The binder, an antibody Fv, covered a largely helical surface of a bacterial ferritin Dps family protein. On this patch, the N-terminal helix and a later helical stretch presented acidic side chains among leucines and an isoleucine.

Target sequence: MKHIDLLQKYLANLSVLNIKLHNIHWNVVGNQFMEVHKFTEEIYDQLFENFDEVAELLKTKKVTPLSTMAEYLEIATIDEIKAKDFLVKESLEIIKMDLESMKELATEIRNTADEEGDFETVAMFEDYVADLSKNIWFVEAMLQ

Starting design: VH: QITLKESGPTLVKPTQTLTLTCTVSGFEGPILTLHWIRQPPGKALEWLGVITLNTLPEYNAAFMSRLTITKDNSKNQVVLTMNNMDPVDTATYYCARRIGPIPALIYWGQGTLVTVSS VL: DIQMTQSPSSLSASVGDRVTITCKASQDINDHLAWYQQKPGKAPKLLIYDADTRYTGVPDRFSGSGYGTDFTFTISSLQPEDIATYFCQQSKEYPWTFGQGTKLEIK

Co-folded model of the target and the binder:
Amino acid sequence: MKHIDLLQKYLANLSVLNIKLHNIHWNVVGNQFMEVHKFTEEIYDQLFENFDEVAELLKTKKVTPLSTMAEYLEIATIDEIKAKDFLVKESLEIIKMDLESMKELATEIRNTADEEGDFETVAMFEDYVADLSKNIWFVEAMLQ
Amino acid sequence: QITLKESGPTLVKPTQTLTLTCTVSGFEGPILTLHWIRQPPGKALEWLGVITLNTLPEYNAAFMSRLTITKDNSKNQVVLTMNNMDPVDTATYYCARRIGPIPALIYWGQGTLVTVSS
Amino acid sequence: DIQMTQSPSSLSASVGDRVTITCKASQDINDHLAWYQQKPGKAPKLLIYDADTRYTGVPDRFSGSGYGTDFTFTISSLQPEDIATYFCQQSKEYPWTFGQGTKLEIK
């Protein structure tokens, strides 16, 4: 089923984004350092909970979740970034772009699951879309 | 030691459908990611598409109206189907694979020449 | 689609010569560029990825450089076995696209 493959892609993206948000959390510099430092922590903690939830959802469907970093990197659509000093505005634009990509994929999963009658996945991903929308609003407000 | 081998017809008539199978040997793991590339005689390589998961192919827009890539995990096979073949589609067809984070094609099949003529 | 333009299209050089091939992308691809060697009747062989990183087992005489739109591939001292066609390829976005190739011959 298509939405099961999309779930695996979402899981891979969560793993890459976890490391990417930690990279920014550690390496951001500038006058809003503390805001970005705290904001990235809030996001990666939330997304790490989602990481376990998506993998367990696959298990309830008798699908083995992808479980190695090599597999995640092969299918993820979130790009890694090298460590450097990130300016605050640069950091927020990277975070915004990635959250928008995750929201687009989460929406596709929600809609595909609905077409296939998988309402457990629909309910989970409606909550994820709402959470991502809130985080995008915060990023956009911080970019002002 | 991963090996890839393309199999299928080497002669196809115009308007017919081409079906090529890529068989993977020596592969370990749950993800069988494969790309299809072709090379017309004396011309540049053309990327046709990729399949990473069972239902998530990506296609070159120039071919997508007549191109389908599917996967049979039980046989470690990926199948290319291209409808409405034309003599300009005469080419050597390759399956190829990247590995992990390297964004390049590392393993290639030997290629199969498909000739499209009456 | 991102176009990849190689120059020259063909090249003759002597054993021991330094050979340089260039590749230009129609838009910024960062360092997402690979170089391949293809001998007649054979599939391409990966030499360089990420613009400047040699793949495992590739001899030191092969190197690459560049970032953005302009890329260079160099053979520091040409060997007889290096007769082949060389291609660049971008991996920034699908469809992945290839240069038209540079045919390298020995004088």

All structures and binding outcomes described here were computed, and none was measured. Heavy- and light-chain residues carry the prefixes H: and L: and are numbered sequentially along each chain; unprefixed residues belong to the target.

In the starting model, CDR-H1 lay against Leu66, Glu71, Glu74 and Ile75, CDR-H2 gathered around Asp5, and CDR-H3 formed a salt bridge with Glu74. Each mutant was built from and compared with the reference, the best design up to that point.

## Mutant 1

Changing H:isoleucine 31 to lysine and H:threonine 55 to tryptophan had a strongly negative predicted effect. H:Ile31 had rested against Leu66, Glu71, Glu74 and Ile75, while H:Thr55 had hydrogen-bonded to Asp5 through backbone and side chain. The mutant could not be placed reliably on the target, perhaps because it gave up both nonpolar packing and a well-positioned hydroxyl.

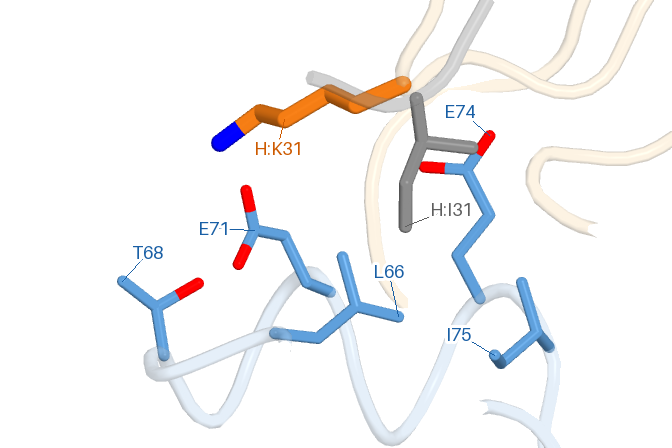
H:isoleucine 31 (gray) to lysine (orange), overlaid on the reference pose, with target residues Leu66, Glu71, Glu74 and Ile75 in blue. The close-ups each come from a single predicted structure, whose polar contacts are dashed; the discussion ignores those that don't recur across predictions.

## Mutant 2

With H:proline 30 to arginine and H:asparagine 54 to arginine, the design greatly underperformed in silico. The proline had contacted Leu66 and Glu71, and the asparagine backbone had hydrogen-bonded to Asp5. No dependable complex emerged, suggesting that positive charge near acidic residues was not enough to offset the change in loop shape or bulk.

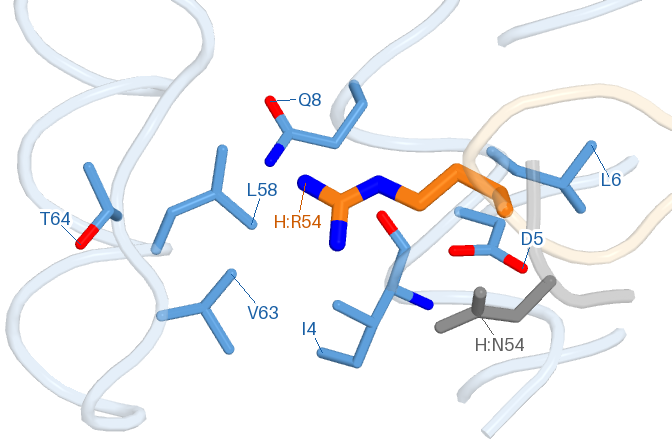
H:asparagine 54 to arginine, overlaid on the reference pose near Asp5, Leu6 and Gln8.

## Mutant 3

The pairing of H:isoleucine 31 to tyrosine with H:leucine 56 to arginine was expected to hurt severely. Both edits replaced aliphatic packing residues, H:Ile31 on the patch around Ile75 and H:Leu56 against Lys2, Asp5 and Leu6. The new pose was uncertain, so crowding by the ring and repulsion from Lys2 remained only possibilities.

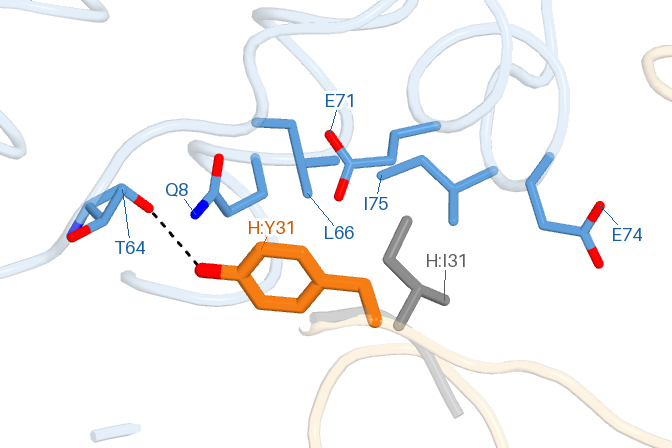
H:isoleucine 31 to tyrosine, with Leu66, Glu71, Glu74 and Ile75.

## Mutant 4

For H:leucine 56 to lysine plus H:glycine 100 to histidine, the predicted effect was sharply negative. A positive charge again replaced the leucine beside Lys2, and a ring was added where the CDR-H3 glycine had grazed Ala70, Leu73 and Glu74. Either edit could have accounted for the lack of a well-defined complex.

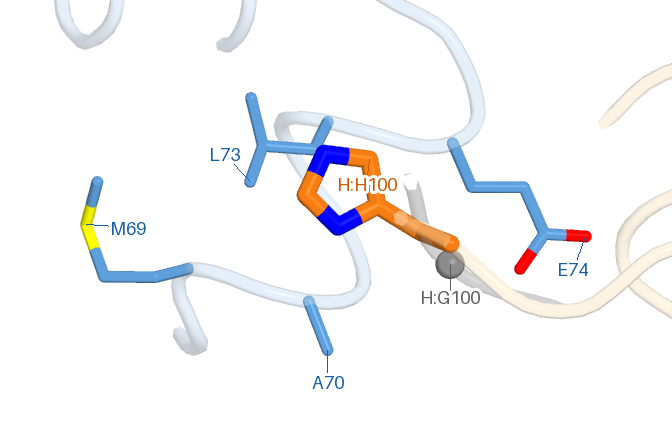
H:glycine 100 to histidine, overlaid on the reference pose beside Ala70, Leu73 and Glu74.

## Mutant 5

The CDR-H2 edits H:leucine 53 to threonine and H:asparagine 54 to serine underperformed in silico by a wide margin. H:Leu53 had leaned on Asp5, next to the backbone hydrogen bond from H:Asn54. The smaller side chains may have supported this loop less well, although no trustworthy pose was available to show it.

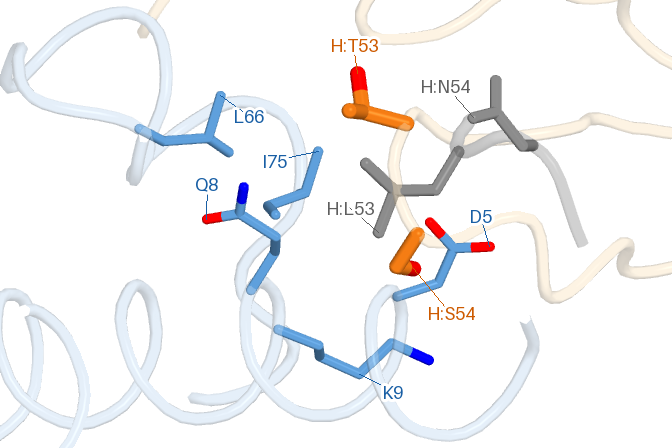
H:leucine 53 to threonine and H:asparagine 54 to serine, with Asp5, Gln8 and Ile75.

## Mutant 6

The single edit H:arginine 97 to histidine far outperformed the reference in silico and was carried forward. In CDR-H3, the arginine had formed a salt bridge with Glu74, which the histidine only brushed. Meanwhile, H:Leu32 gained packing against Glu71, Glu74 and Ile75, as H:Pro30 left Glu71 and H:Ile31 left Leu66 and Glu71. The shorter side chain plausibly let CDR-H1 settle into a fit worth more than the salt bridge.

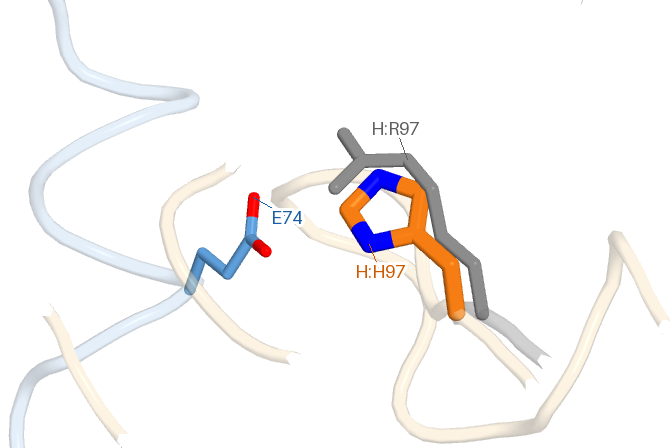
H:arginine 97 to histidine, with Glu74.

## Mutant 7

Converting H:glycine 100 to asparagine was expected to hurt greatly. In the new reference, the glycine backbone hydrogen-bonded to Glu74, whereas the mutant had no reliable placement. Glycine permits close approach and unusual backbone angles, and the loop may have needed either.

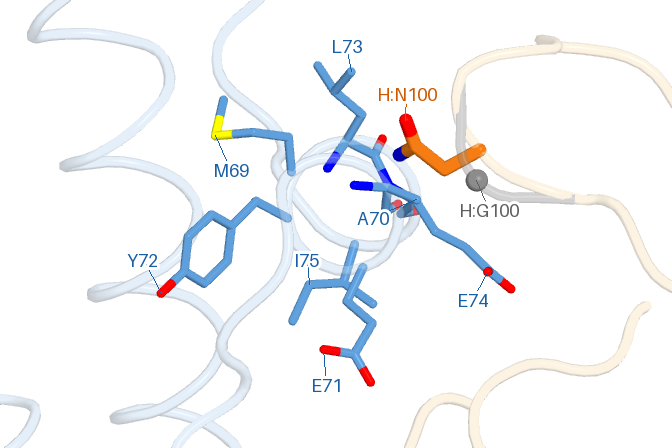
H:glycine 100 to asparagine, overlaid on the reference pose near Ala70, Leu73 and Glu74.

## Mutant 8

Together, H:proline 101 to alanine and H:proline 103 to lysine had a positive predicted effect, and both entered the reference. H:Ala101 lay against Leu73, whereas the proline had met Ala70. H:Lys103 formed a salt bridge with Asp79 from a position that had lacked any consistent contact, and H:Arg98 gained a hydrogen bond to the Glu74 backbone. The new charge pair and a less constrained CDR-H3 may both have contributed.

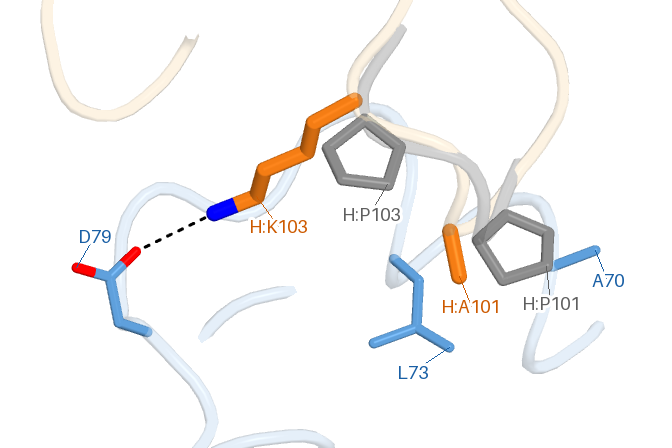
H:proline 101 to alanine and H:proline 103 to lysine, with Ala70, Leu73 and Asp79.

## Mutant 9

A mutant combining H:leucine 32 to phenylalanine and H:threonine 55 to leucine underperformed badly in silico. H:Phe32 kept the contact with Glu74 but lost Glu71 and Ile75. H:Leu55 packed against Asp5 without the threonine's hydrogen bonds, and H:Arg98 lost its bond to the Glu74 backbone. The ring probably fitted less well, and a leucine side chain cannot hydrogen-bond to a carboxylate, but the two effects were not separated.

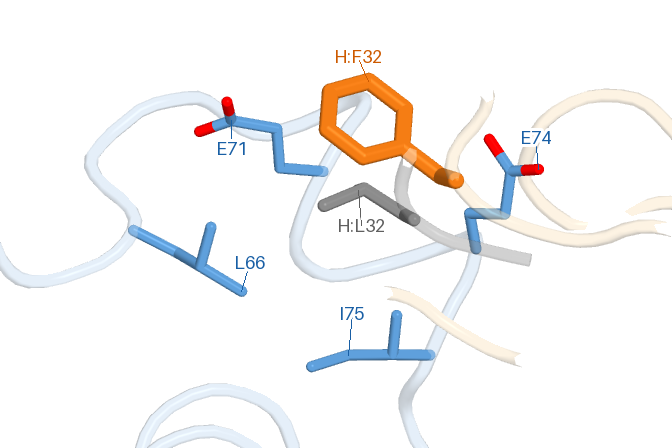
H:leucine 32 to phenylalanine, with Leu66, Glu71, Glu74 and Ile75.

## Mutant 10

The predicted effect of H:threonine 33 to serine was roughly neutral, and the threonine was retained. In CDR-H1, serine preserved the side-chain hydrogen bond to Glu74 but not the packing or the backbone bond. The hydroxyl therefore seemed to matter more than the methyl group.

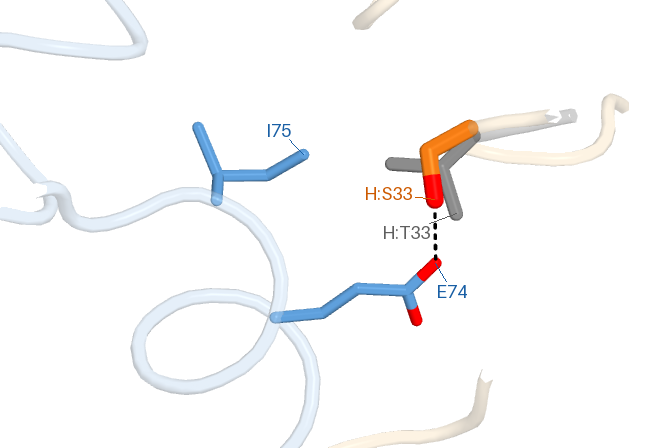
H:threonine 33 to serine, with Glu74 and Ile75.

## Mutant 11

On its own, H:glycine 100 to glutamate had a large negative predicted effect. The glycine backbone had been hydrogen-bonded to Glu74, including its main chain, and no convincing pose survived the edit. Charge repulsion was possible, but the similar result with neutral asparagine pointed to limited space or backbone geometry.

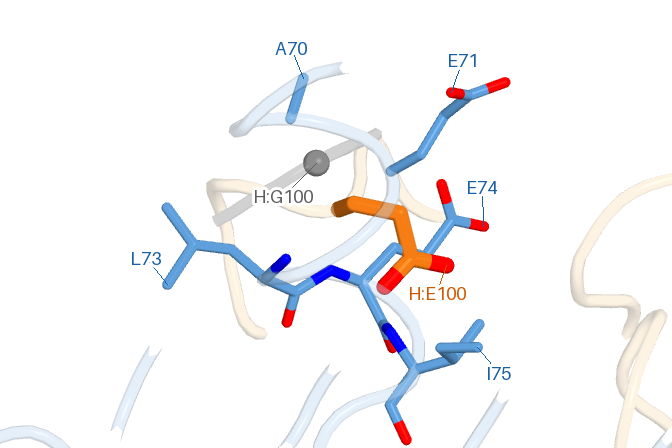
H:glycine 100 to glutamate, overlaid on the reference pose near Glu71, Leu73 and Glu74.

## Mutant 12

The adjacent edits H:glycine 100 to arginine and H:alanine 101 to phenylalanine were expected to hurt substantially. They put large side chains where the glycine had bonded to Glu74 and the alanine had touched Leu73, and the complex became poorly defined. This was consistent with a need for glycine whatever the replacement's charge, although the phenylalanine may have shared the blame.

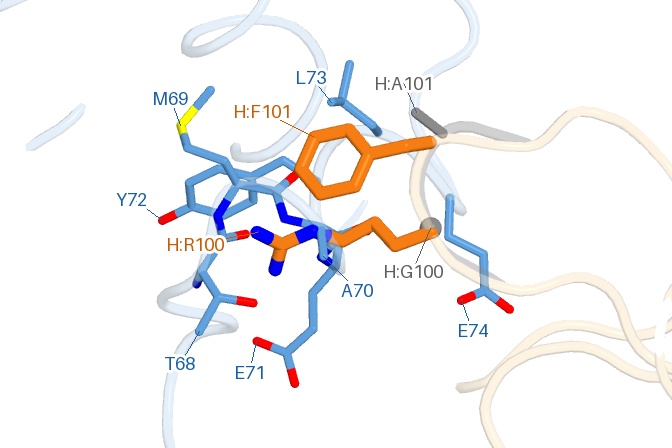
H:glycine 100 to arginine and H:alanine 101 to phenylalanine, overlaid on the reference pose near Ala70, Leu73 and Glu74.

## Mutant 13

After H:leucine 32 to tyrosine and H:arginine 98 to tyrosine, the design heavily underperformed in silico. H:Leu32 had nestled against Glu71, Glu74 and Ile75, and H:Arg98 had hydrogen-bonded to the backbone of Leu73 and Glu74. The new contacts could not be established, but rigid rings were probably poor substitutes for leucine's shape or arginine's flexible reach.

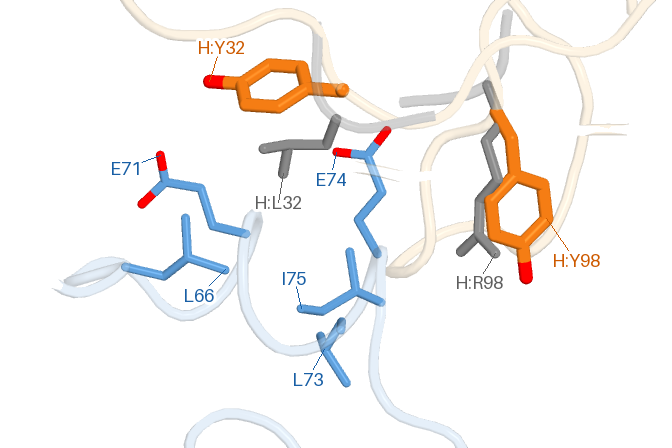
H:leucine 32 to tyrosine and H:arginine 98 to tyrosine, with Glu71, Leu73, Glu74 and Ile75.

## Mutant 14

For H:leucine 32 to glutamate with H:threonine 55 to histidine, the predicted effect was strongly negative. The first edit introduced an acid where leucine had met Glu71 and Glu74, and the second removed the hydroxyl bonded to Asp5. Repulsion or lost hydrogen bonding could explain why no clear binding mode was found.

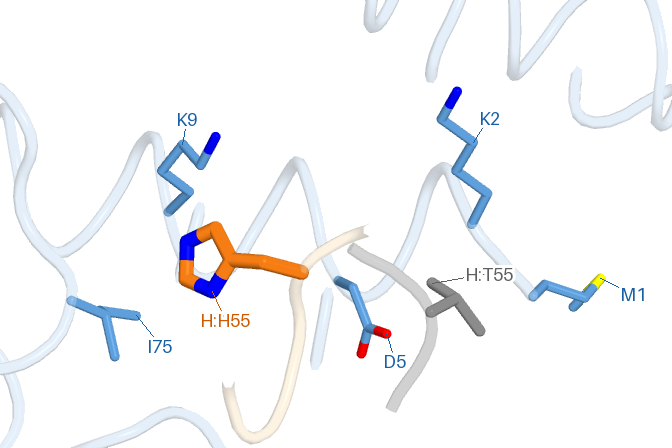
H:threonine 55 to histidine, overlaid on the reference pose near Lys2, Asp5 and Lys9.

## Mutant 15

Jointly, H:threonine 52 to isoleucine and H:isoleucine 99 to threonine were expected to help, and both were kept. H:Ile52 in CDR-H2 still packed against Ile75, H:Thr99 in CDR-H3 still only skimmed Glu74, and H:Gly100 lost a backbone hydrogen bond to Glu74. Isoleucine may have been a better nonpolar partner for Ile75, but the contacts did not explain the gain.

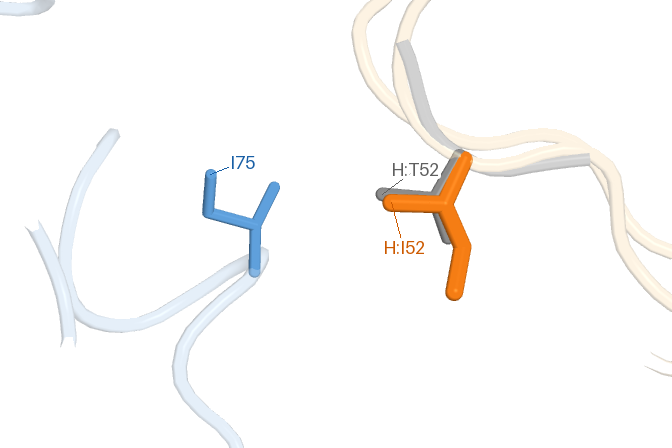
H:threonine 52 to isoleucine, with Ile75.

## Final design and target preferences

Mutant 15 was the best design overall and far outperformed the start in silico. It carried H:threonine 52 to isoleucine, H:arginine 97 to histidine, H:isoleucine 99 to threonine, H:proline 101 to alanine and H:proline 103 to lysine.

Final design: VH: QITLKESGPTLVKPTQTLTLTCTVSGFEGPILTLHWIRQPPGKALEWLGVIILNTLPEYNAAFMSRLTITKDNSKNQVVLTMNNMDPVDTATYYCAHRTGAIKALIYWGQGTLVTVSS VL: DIQMTQSPSSLSASVGDRVTITCKASQDINDHLAWYQQKPGKAPKLLIYDADTRYTGVPDRFSGSGYGTDFTFTISSLQPEDIATYFCQQSKEYPWTFGQGTKLEIK

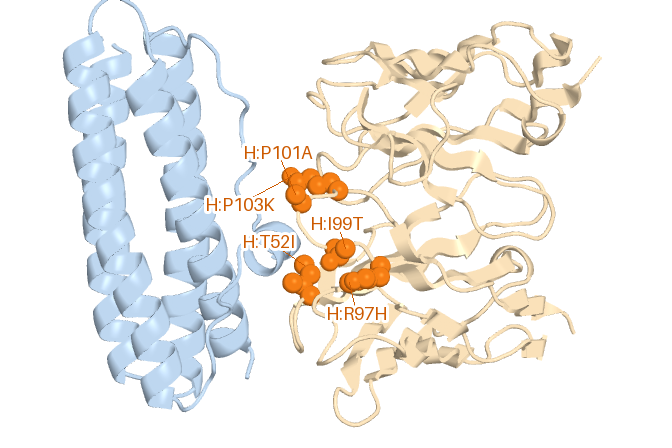
The final complex, with the target in pale blue, the binder in pale orange and side chains that differ from the start as orange spheres.

The predictions favored hydrogen bonds to Asp5 and Glu74, flanked by aliphatic packing. Asp5 was held by the H:Thr55 hydroxyl and the backbones of H:Asn54 and H:Thr55, between H:Leu53 and H:Leu56. Glu74 was met by the hydroxyl of H:Thr33, for which serine served about equally, and its backbone by H:Arg98. H:Leu32, H:Ile52 and H:Leu53 covered Ile75, while H:Ala101 rested on Leu73. Salt bridges joined H:Lys103 and L:Lys92 to Asp79, and L:Asp31 to Lys82.

The clearest predicted preferences, from single edits, were for H:His97 over arginine and for keeping H:Gly100. Paired edits argued less directly against aromatic or acidic replacements for H:Leu32, bulky ones for H:Ile31 or H:Thr55, and basic ones for H:Leu56. Despite the acidic surface, added positive charge accompanied a predicted gain only where it paired with Asp79.